Biochemist: The target is a TNase-like domain-containing protein from Betaproteobacteria, possibly just one domain of it. The site spans several strands and the neighbouring helix and loops.

Target sequence: MLAATLLCLVVGISDGDTLTARCGEPGQYEQVKVRLQGIDAPERKQPFGERSRQALAELTFQKEAELRCTKTDRYKRQVCTVWVAPASAPTGPHTLDAGLAMITQGMAWWYRAYSREQSLQERGQYEFAEQEAMARKVGLWRDSHPIAPWDWRKVSRESR

Starting binder, 63 residues: RKLTPAERALEAFRAISFRLIVYLLRRLKDRGPDSPEMKAYYDIFDRLDDAEDALQAEVERER

Folding the sequences together gives this model.
Amino acid sequence: MLAATLLCLVVGISDGDTLTARCGEPGQYEQVKVRLQGIDAPERKQPFGERSRQALAELTFQKEAELRCTKTDRYKRQVCTVWVAPASAPTGPHTLDAGLAMITQGMAWWYRAYSREQSLQERGQYEFAEQEAMARKVGLWRDSHPIAPWDWRKVSRESR
Amino acid sequence: RKLTPAERALEAFRAISFRLIVYLLRRLKDRGPDSPEMKAYYDIFDRLDDAEDALQAEVERER
């Protein structure tokens, strides 16, 4: 079995696709560093990176989150979808997919290079949300030529 | 399995860092996101996160 569901409290945001959670029960809490499945957000030092980080914080920081994790990456992060209660029903069920919300708001790209980890339905939802954000010019799409984080990482490595 | 010196350092750092951020956040839970206290929390979290990344890079070099 490769999938696991964890109930956690979000205690820190590293950037728009990476957060830290406190998971488990009192006296047995564990730190989980989470890479949000299916999205790639601007790096913290990249243009729009701080706005993207703040958007994830607004969705998740200090909230109870349900993590649906599929694997551990080589950096010891759990690759998970992150589910929280929407602001409209903050004590209700965890029905908001934070990664999808990030794409919808124009705060992250759909990360199609690793989309095989997503179901066909998830891929369709993420693709549609990205196309809509682009068409409506929301968030990072207000820039006519935004730099994707995978291109930013490539340029940054070459400049070092 | 036997941990390298860098792996031991990383694990010790994570344990202390995690306890610190959880403690601080508990004390700050009622502050607004733009308050000076929460901005200080983010700065502390960022510095700890950067230090953890540096230790992780050291672990990778020892392999």

What kind of evidence do we have?

Structural biologist: Structures and outcomes alike are computed, not measured in an assay. Each variant is compared with the reference, the best design so far.

Biochemist: What happens when the binder has arginine 14 to glutamate, aspartate 46 to glutamate and aspartate 49 to phenylalanine?

Structural biologist: It ranks far worse, with no reliable pose. In helix 1, Arg14 only grazes the target. In helix 2, Asp46 forms salt bridges with the target's Arg44 and Arg53, while Asp49 pairs with its Lys33 and hydrogen-bonds to its Ser14. Disturbing these pairs may be costly, but no mutation is isolated.

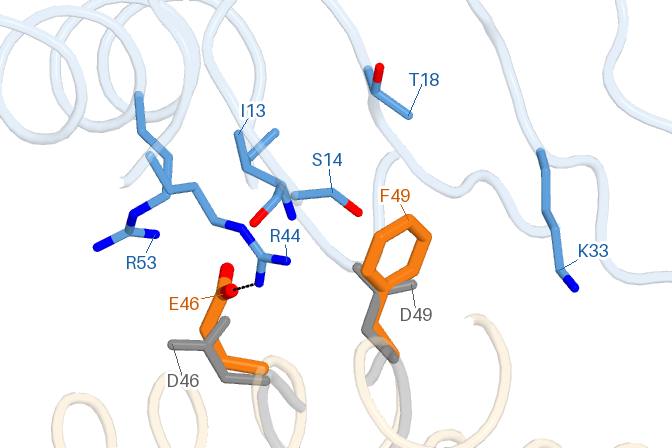
Aspartate 49 to phenylalanine and aspartate 46 to glutamate near the target's Ser14, Lys33, Arg44 and Arg53, with old side chains gray, new ones orange and target residues blue. In every panel, a dashed line is a polar contact in that particular model; the text counts only contacts that most of the models share.

Biochemist: And isoleucine 21 to threonine with leucine 25 to asparagine, in helix 1?

Structural biologist: The pair scores far below the reference and cannot be placed confidently. Both original residues rest on the target's Val11, and Leu25 also meets its Phe61 and Gln62. Making both polar at once may weaken that hydrophobic patch.

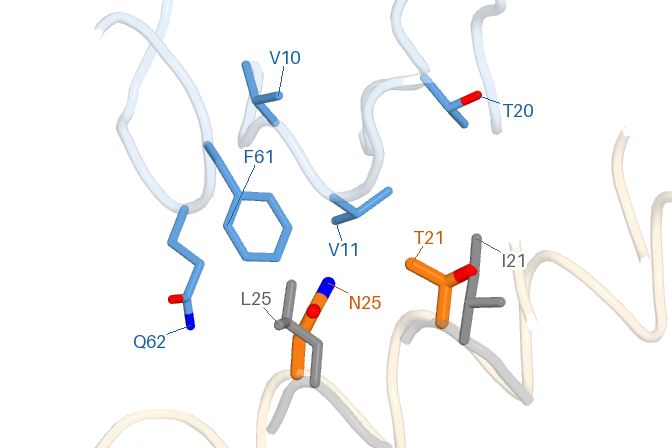
Leucine 25 to asparagine and isoleucine 21 to threonine, overlaid on the earlier pose, near the target's Val11, Phe61 and Gln62.

Biochemist: What about tyrosine 41 to phenylalanine, in helix 2?

Structural biologist: That is predicted to diminish binding. The ring stays against the target's Phe61, but the hydrogen bond to its Val11 backbone goes with the hydroxyl. The binder's Asp53 also loses a salt bridge to the target's Lys33. The hydroxyl seems useful in this setting.

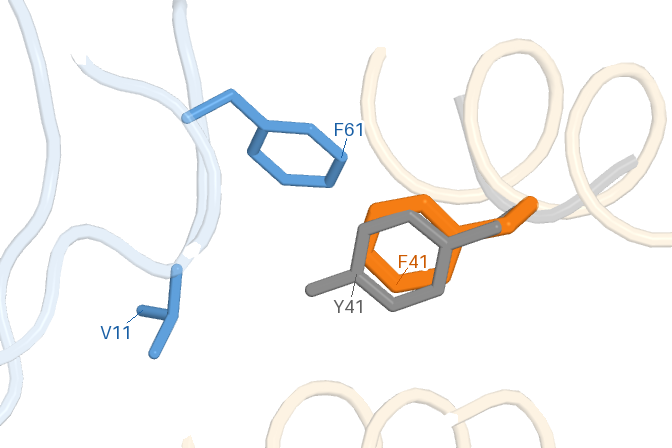
Tyrosine 41 to phenylalanine beside the target's Val11 and Phe61.

Biochemist: Phenylalanine 45 to valine with aspartate 50 to tyrosine, in the same helix?

Structural biologist: This variant ranks far worse and has no dependable pose. Phe45 lies over the target's Gly12, Ile13 and Thr20, and Asp50 pairs with its Arg44. Glycine leaves room for a broad ring, which valine probably cannot fill, though the lost charge could also matter.

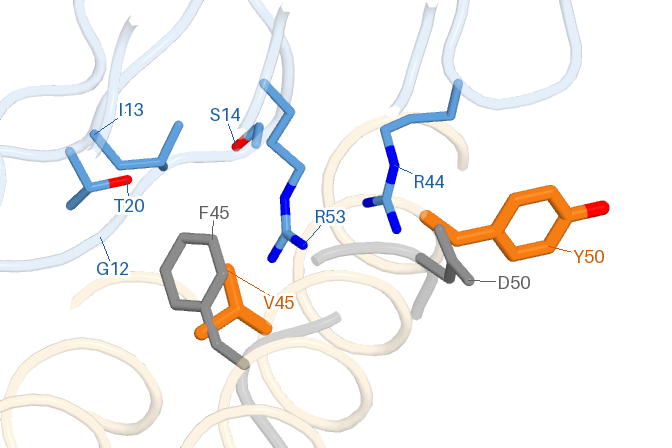
Phenylalanine 45 to valine and aspartate 50 to tyrosine near the target's Gly12, Ile13, Thr20 and Arg44.

Biochemist: How does leucine 25 to phenylalanine fare with aspartate 46 to asparagine and aspartate 50 to tyrosine?

Structural biologist: It scores below the reference. Phe25 keeps leucine's partners and adds the target's Leu9, but Asn46 and Tyr50 lose the salt bridges to the target's arginines and hardly make contact. The binder's Asp49 and Asp53 pick up the target's Arg44, apparently without making up the difference.

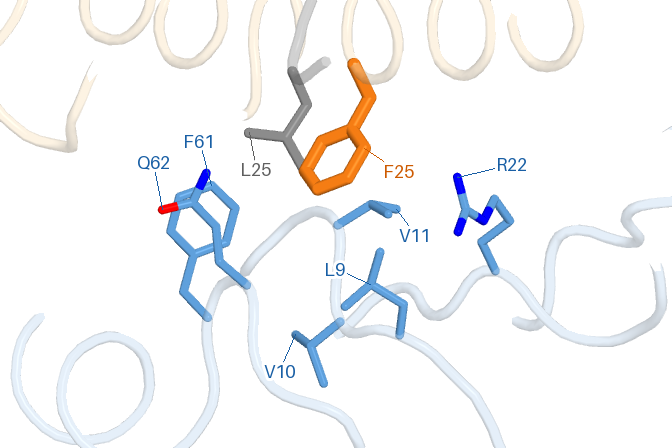
Leucine 25 to phenylalanine among the target's Leu9, Val11, Phe61 and Gln62.

Biochemist: Tyrosine 42 to phenylalanine, in helix 2?

Structural biologist: It ranks about level, so the reference stays. Either ring sits against the target's Phe61, suggesting the hydroxyl is dispensable. Elsewhere, the binder's Asp49 gains a salt bridge to the target's Arg44, and its Phe18 loses touch with the target's Tyr29.

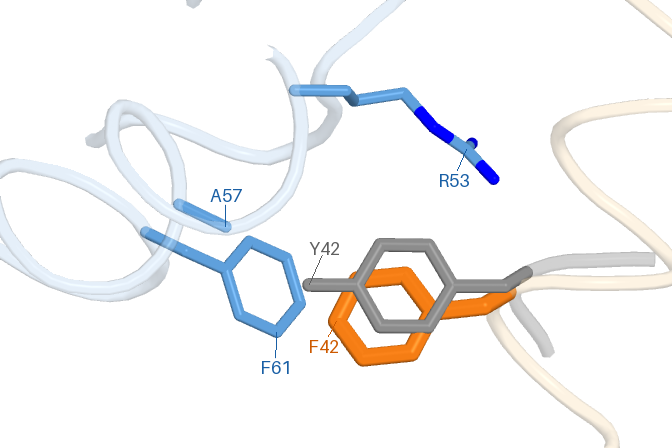
Tyrosine 42 to phenylalanine near the target's Arg53, Ala57 and Phe61.

Biochemist: Arginine 14 to histidine with phenylalanine 45 to methionine?

Structural biologist: Together they are predicted to diminish binding sharply, and the pose is uncertain. Arg14 only brushes the target's Gln31, Tyr75 and Lys76, so I suspect position 45, where a flexible chain replaces the flat ring over the target's Gly12.

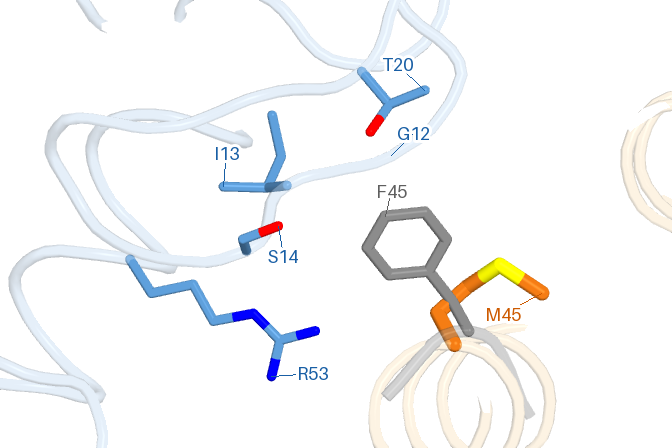
Phenylalanine 45 to methionine, overlaid on the earlier pose, by the target's Gly12, Ile13 and Thr20.

Biochemist: Arginine 26 to glutamate, in helix 1?

Structural biologist: This mutation is predicted to boost binding, and the variant becomes the reference. Neither residue holds a steady contact with the target here, so contacts don't explain it. Reversing the charge might suit a site bearing several basic residues.

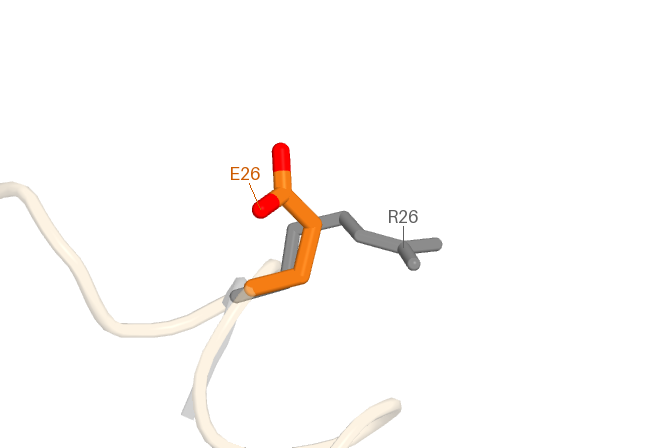
Arginine 26 to glutamate, with no target residue close enough to draw.

Biochemist: Phenylalanine 18 to tyrosine with aspartate 50 to glutamine?

Structural biologist: That ranks far worse. In helix 1, the ring at 18 keeps the target's Arg22 and Gln31 but trades its Glu30 for Tyr29, and the binder's Val22 comes off that arginine. Neutral Gln50 loses the salt bridge to the target's Arg44. Either mutation could be responsible.

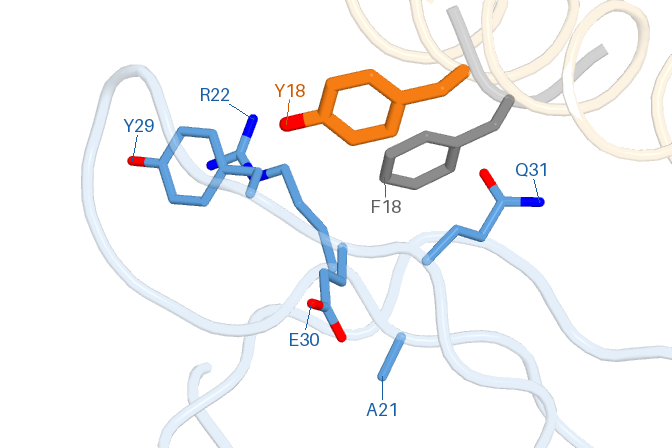
Phenylalanine 18 to tyrosine near the target's Arg22, Tyr29, Glu30 and Gln31.

Biochemist: What about leucine 25 to asparagine, proline 33 to leucine and tyrosine 42 to phenylalanine?

Structural biologist: The variant scores above the reference and replaces it, carrying all three forward. Asn25 still touches the target's Val11 and now hydrogen-bonds to that residue's backbone and to the target's Gln62. In the binder's loop, Leu33 reaches the target's Ala57, Glu58 and Phe61, where proline had no steady contact. Phe42 stays on Phe61.

Asn25 also appeared in a much poorer variant, alongside Thr21, so its value probably depends on context. Here Leu33 may supply the hydrophobic cover that Leu25 gave, though the credit cannot be divided.

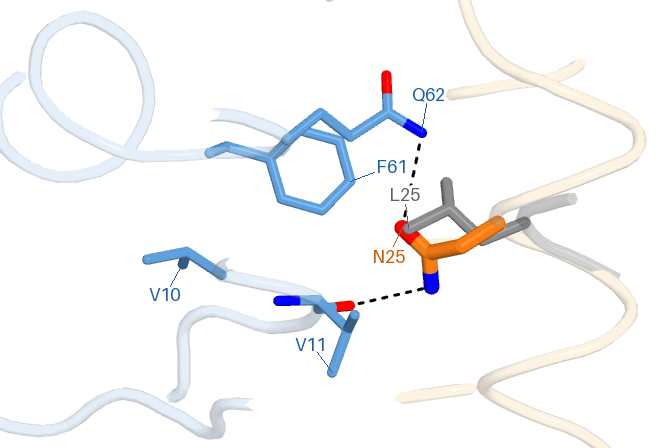
Leucine 25 to asparagine beside the target's Val11, Phe61 and Gln62.

Biochemist: Phenylalanine 18 to histidine, aspartate 34 to glutamine and glutamate 52 to leucine?

Structural biologist: The combination ranks worse. Phe18 spans the target's Arg22, Tyr29, Glu30 and Gln31, whereas the smaller, more polar His18 keeps only Gln31, and the binder's Val22 also lets go. Loop position 34 and helix 2 position 52 were marginal contacts anyway. Lost packing is the likely cost, despite a new salt bridge from the binder's Glu60 to the target's Lys76.

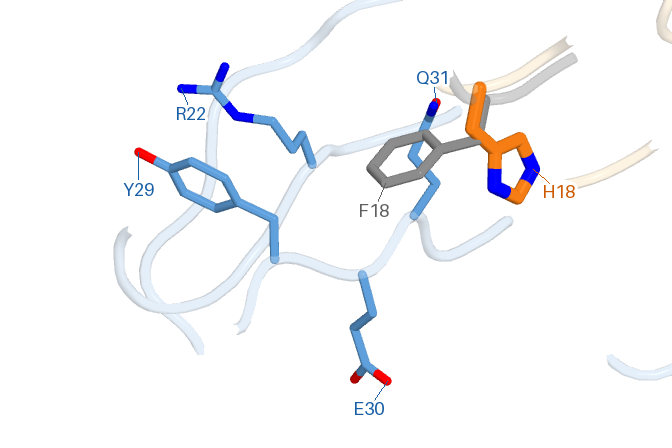
Phenylalanine 18 to histidine near the target's Arg22, Tyr29, Glu30 and Gln31.

Biochemist: Aspartate 30 to threonine with arginine 31 to phenylalanine, in the loop?

Structural biologist: Predicted binding is essentially unchanged, and neither is kept. These positions have no lasting contact with the target before or after.

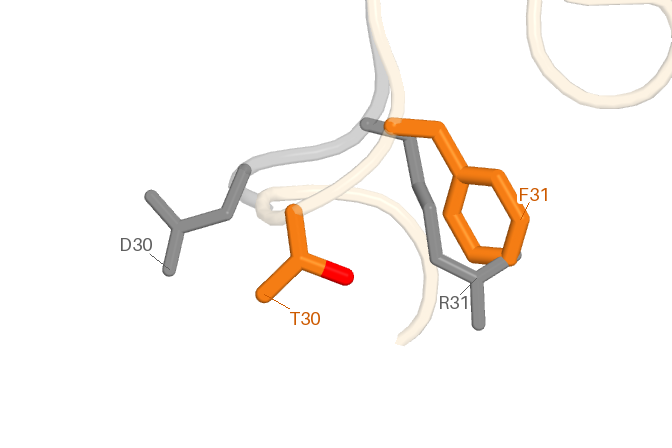
Aspartate 30 to threonine and arginine 31 to phenylalanine, with no target residue close enough to draw.

Biochemist: Phenylalanine 18 to leucine, glutamate 26 to aspartate and phenylalanine 45 to methionine?

Structural biologist: This scores far below the reference, without a trustworthy pose. Both rings are gone, and the shorter Asp26 may miss the salt bridge that Glu26 makes with the target's Arg22 in the present reference. Any of these could contribute.

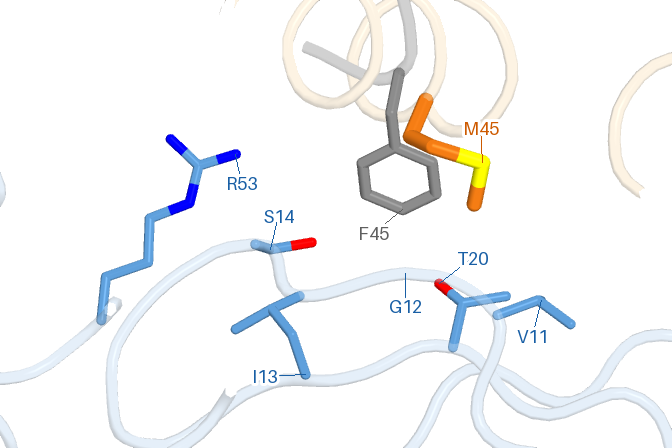
Phenylalanine 45 to methionine near the target's Gly12, Ile13 and Thr20.

Biochemist: And phenylalanine 18 to leucine with phenylalanine 45 to leucine?

Structural biologist: They are predicted to diminish binding greatly. Of the rings' partners on the target, Leu18 retains only Gln31 and Leu45 only Gly12, and the binder's Val22 leaves the target's Arg22. The binder gains a backbone hydrogen bond from Phe42 to the target's Arg53 and a salt bridge from Glu52 to its Lys33, but these don't compensate. Hydrophobicity alone seems insufficient without the rings' breadth.

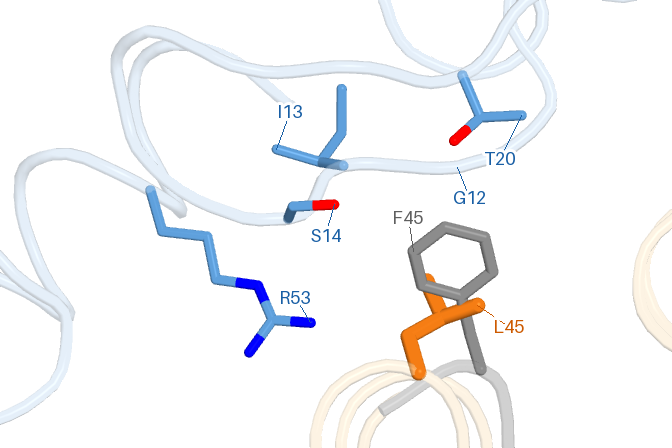
Phenylalanine 45 to leucine over the target's Gly12, Ile13 and Thr20.

Biochemist: Aspartate 49 to lysine?

Structural biologist: It scores about even and is not adopted. Lys49 merely rests against the target's Ser14, losing both the hydrogen bond and the salt bridge to its Lys33. The binder's Glu52 now pairs with Lys33, which may offset the loss.

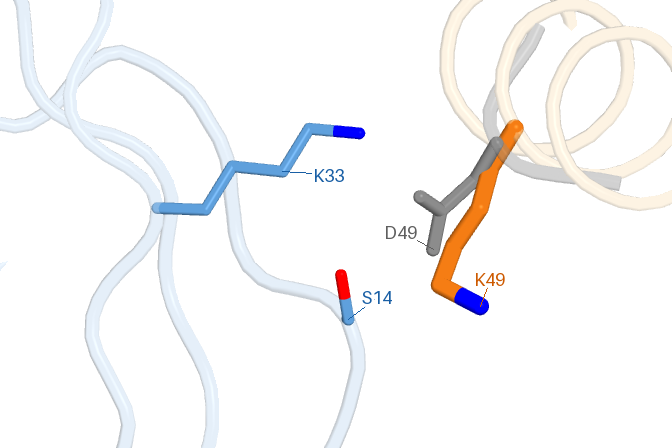
Aspartate 49 to lysine beside the target's Ser14 and Lys33.

Biochemist: Tyrosine 41 to phenylalanine with aspartate 49 to glutamate?

Structural biologist: The pair ranks better and becomes the reference. Phe41 stays on the target's Phe61 but gives up the hydrogen bond to its Val11 backbone, while Glu49 keeps aspartate's links to the target's Ser14 and Lys33. The contacts show no obvious gain. Phe41 alone ranked worse earlier, so perhaps Asn25, now bonding to Val11, makes the hydroxyl expendable, or glutamate's longer reach fits better.

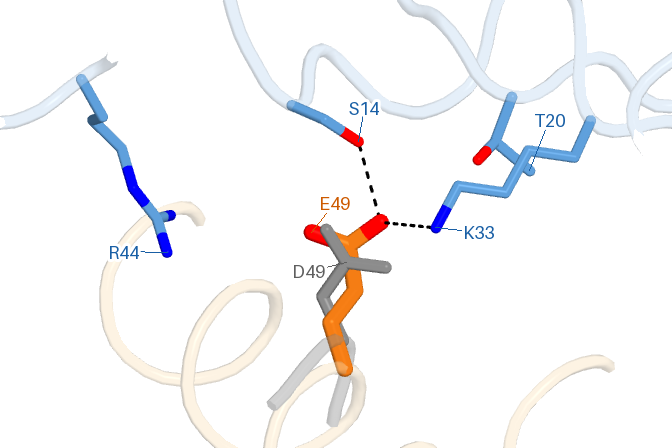
Aspartate 49 to glutamate near the target's Ser14, Thr20, Lys33 and Arg44.

Biochemist: Phenylalanine 13 to histidine, in helix 1?

Structural biologist: The ranking hardly moves, and the reference stands. Neither side chain consistently touches the target, which probably explains the tolerance.

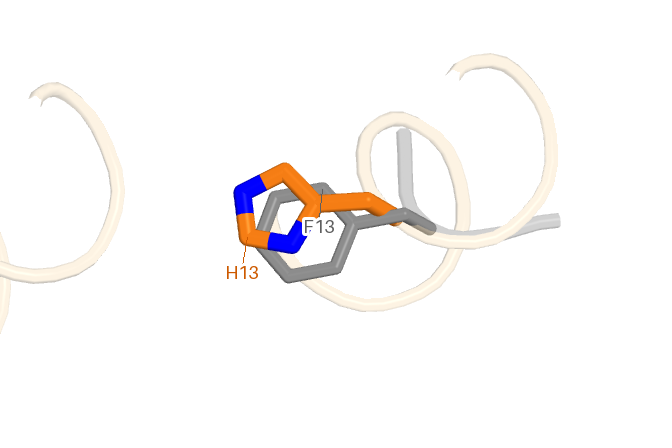
Phenylalanine 13 to histidine, with no target residue close enough to draw.

Biochemist: Leucine 20 to phenylalanine, isoleucine 21 to threonine and aspartate 30 to glycine?

Structural biologist: The variant scores about the same and is not carried forward. Position 20 stays off the interface, Gly30 just skims the target's Gln62, and Thr21 contacts its Val11 as isoleucine did. Thr21 and Asn25 can therefore coexist here, so their earlier poor showing seems to depend on the rest of the binder.

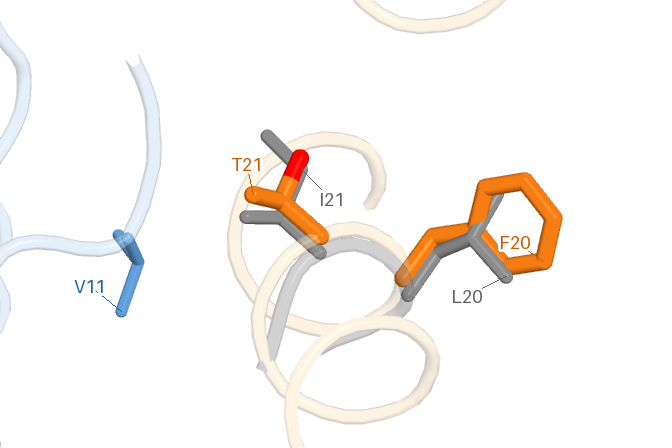
Isoleucine 21 to threonine and leucine 20 to phenylalanine, with the target's Val11.

Biochemist: Which design is best overall?

Structural biologist: The one that adds Asn25, Glu26, Leu33, Phe41, Phe42 and Glu49 to the starting binder. It ranks far better than the start, with a confidently predicted interface.

Final sequence: RKLTPAERALEAFRAISFRLIVYLNERLKDRGLDSPEMKAFFDIFDRLEDAEDALQAEVERER

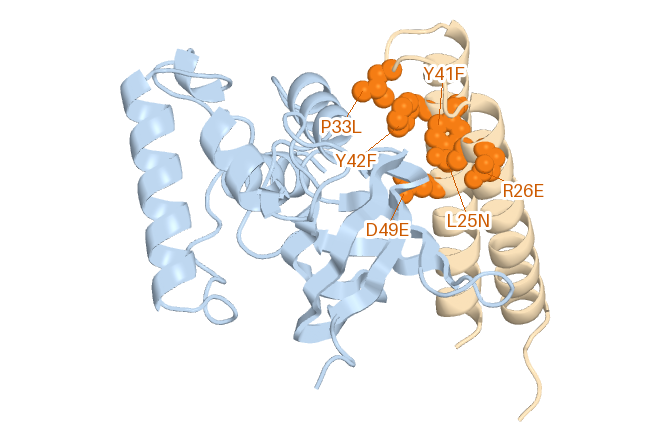
The whole final complex, target pale blue and binder pale orange, with side chains that differ from the start as orange spheres.

Biochemist: So what does this target want from a binder?

Structural biologist: The predictions favor phenylalanine at binder position 45, over the target's Gly12, Ile13 and Thr20, and at 18, against its Arg22, Tyr29, Glu30 and Gln31. They favor enclosing the target's Phe61 with the binder's hydrophobic Leu33, Met38, Phe41 and Phe42, and giving the target's Val11 backbone a hydrogen-bond partner, finally Asn25, with Ile21 packing alongside.

Acidic residues suit the basic parts of the site: the binder's Asp46 faces the target's Arg44 and Arg53, and its Glu49 meets the target's Lys33 and Ser14, although position 49 tolerates even lysine. Glutamate is preferred to arginine at binder position 26.

Avoid replacing Phe18 or Phe45, neutralizing Asp46 or Asp50, or leaving the target's Val11 backbone unpartnered. Variants that did so ranked worse, though most carried several mutations, so the individual effects remain inferences.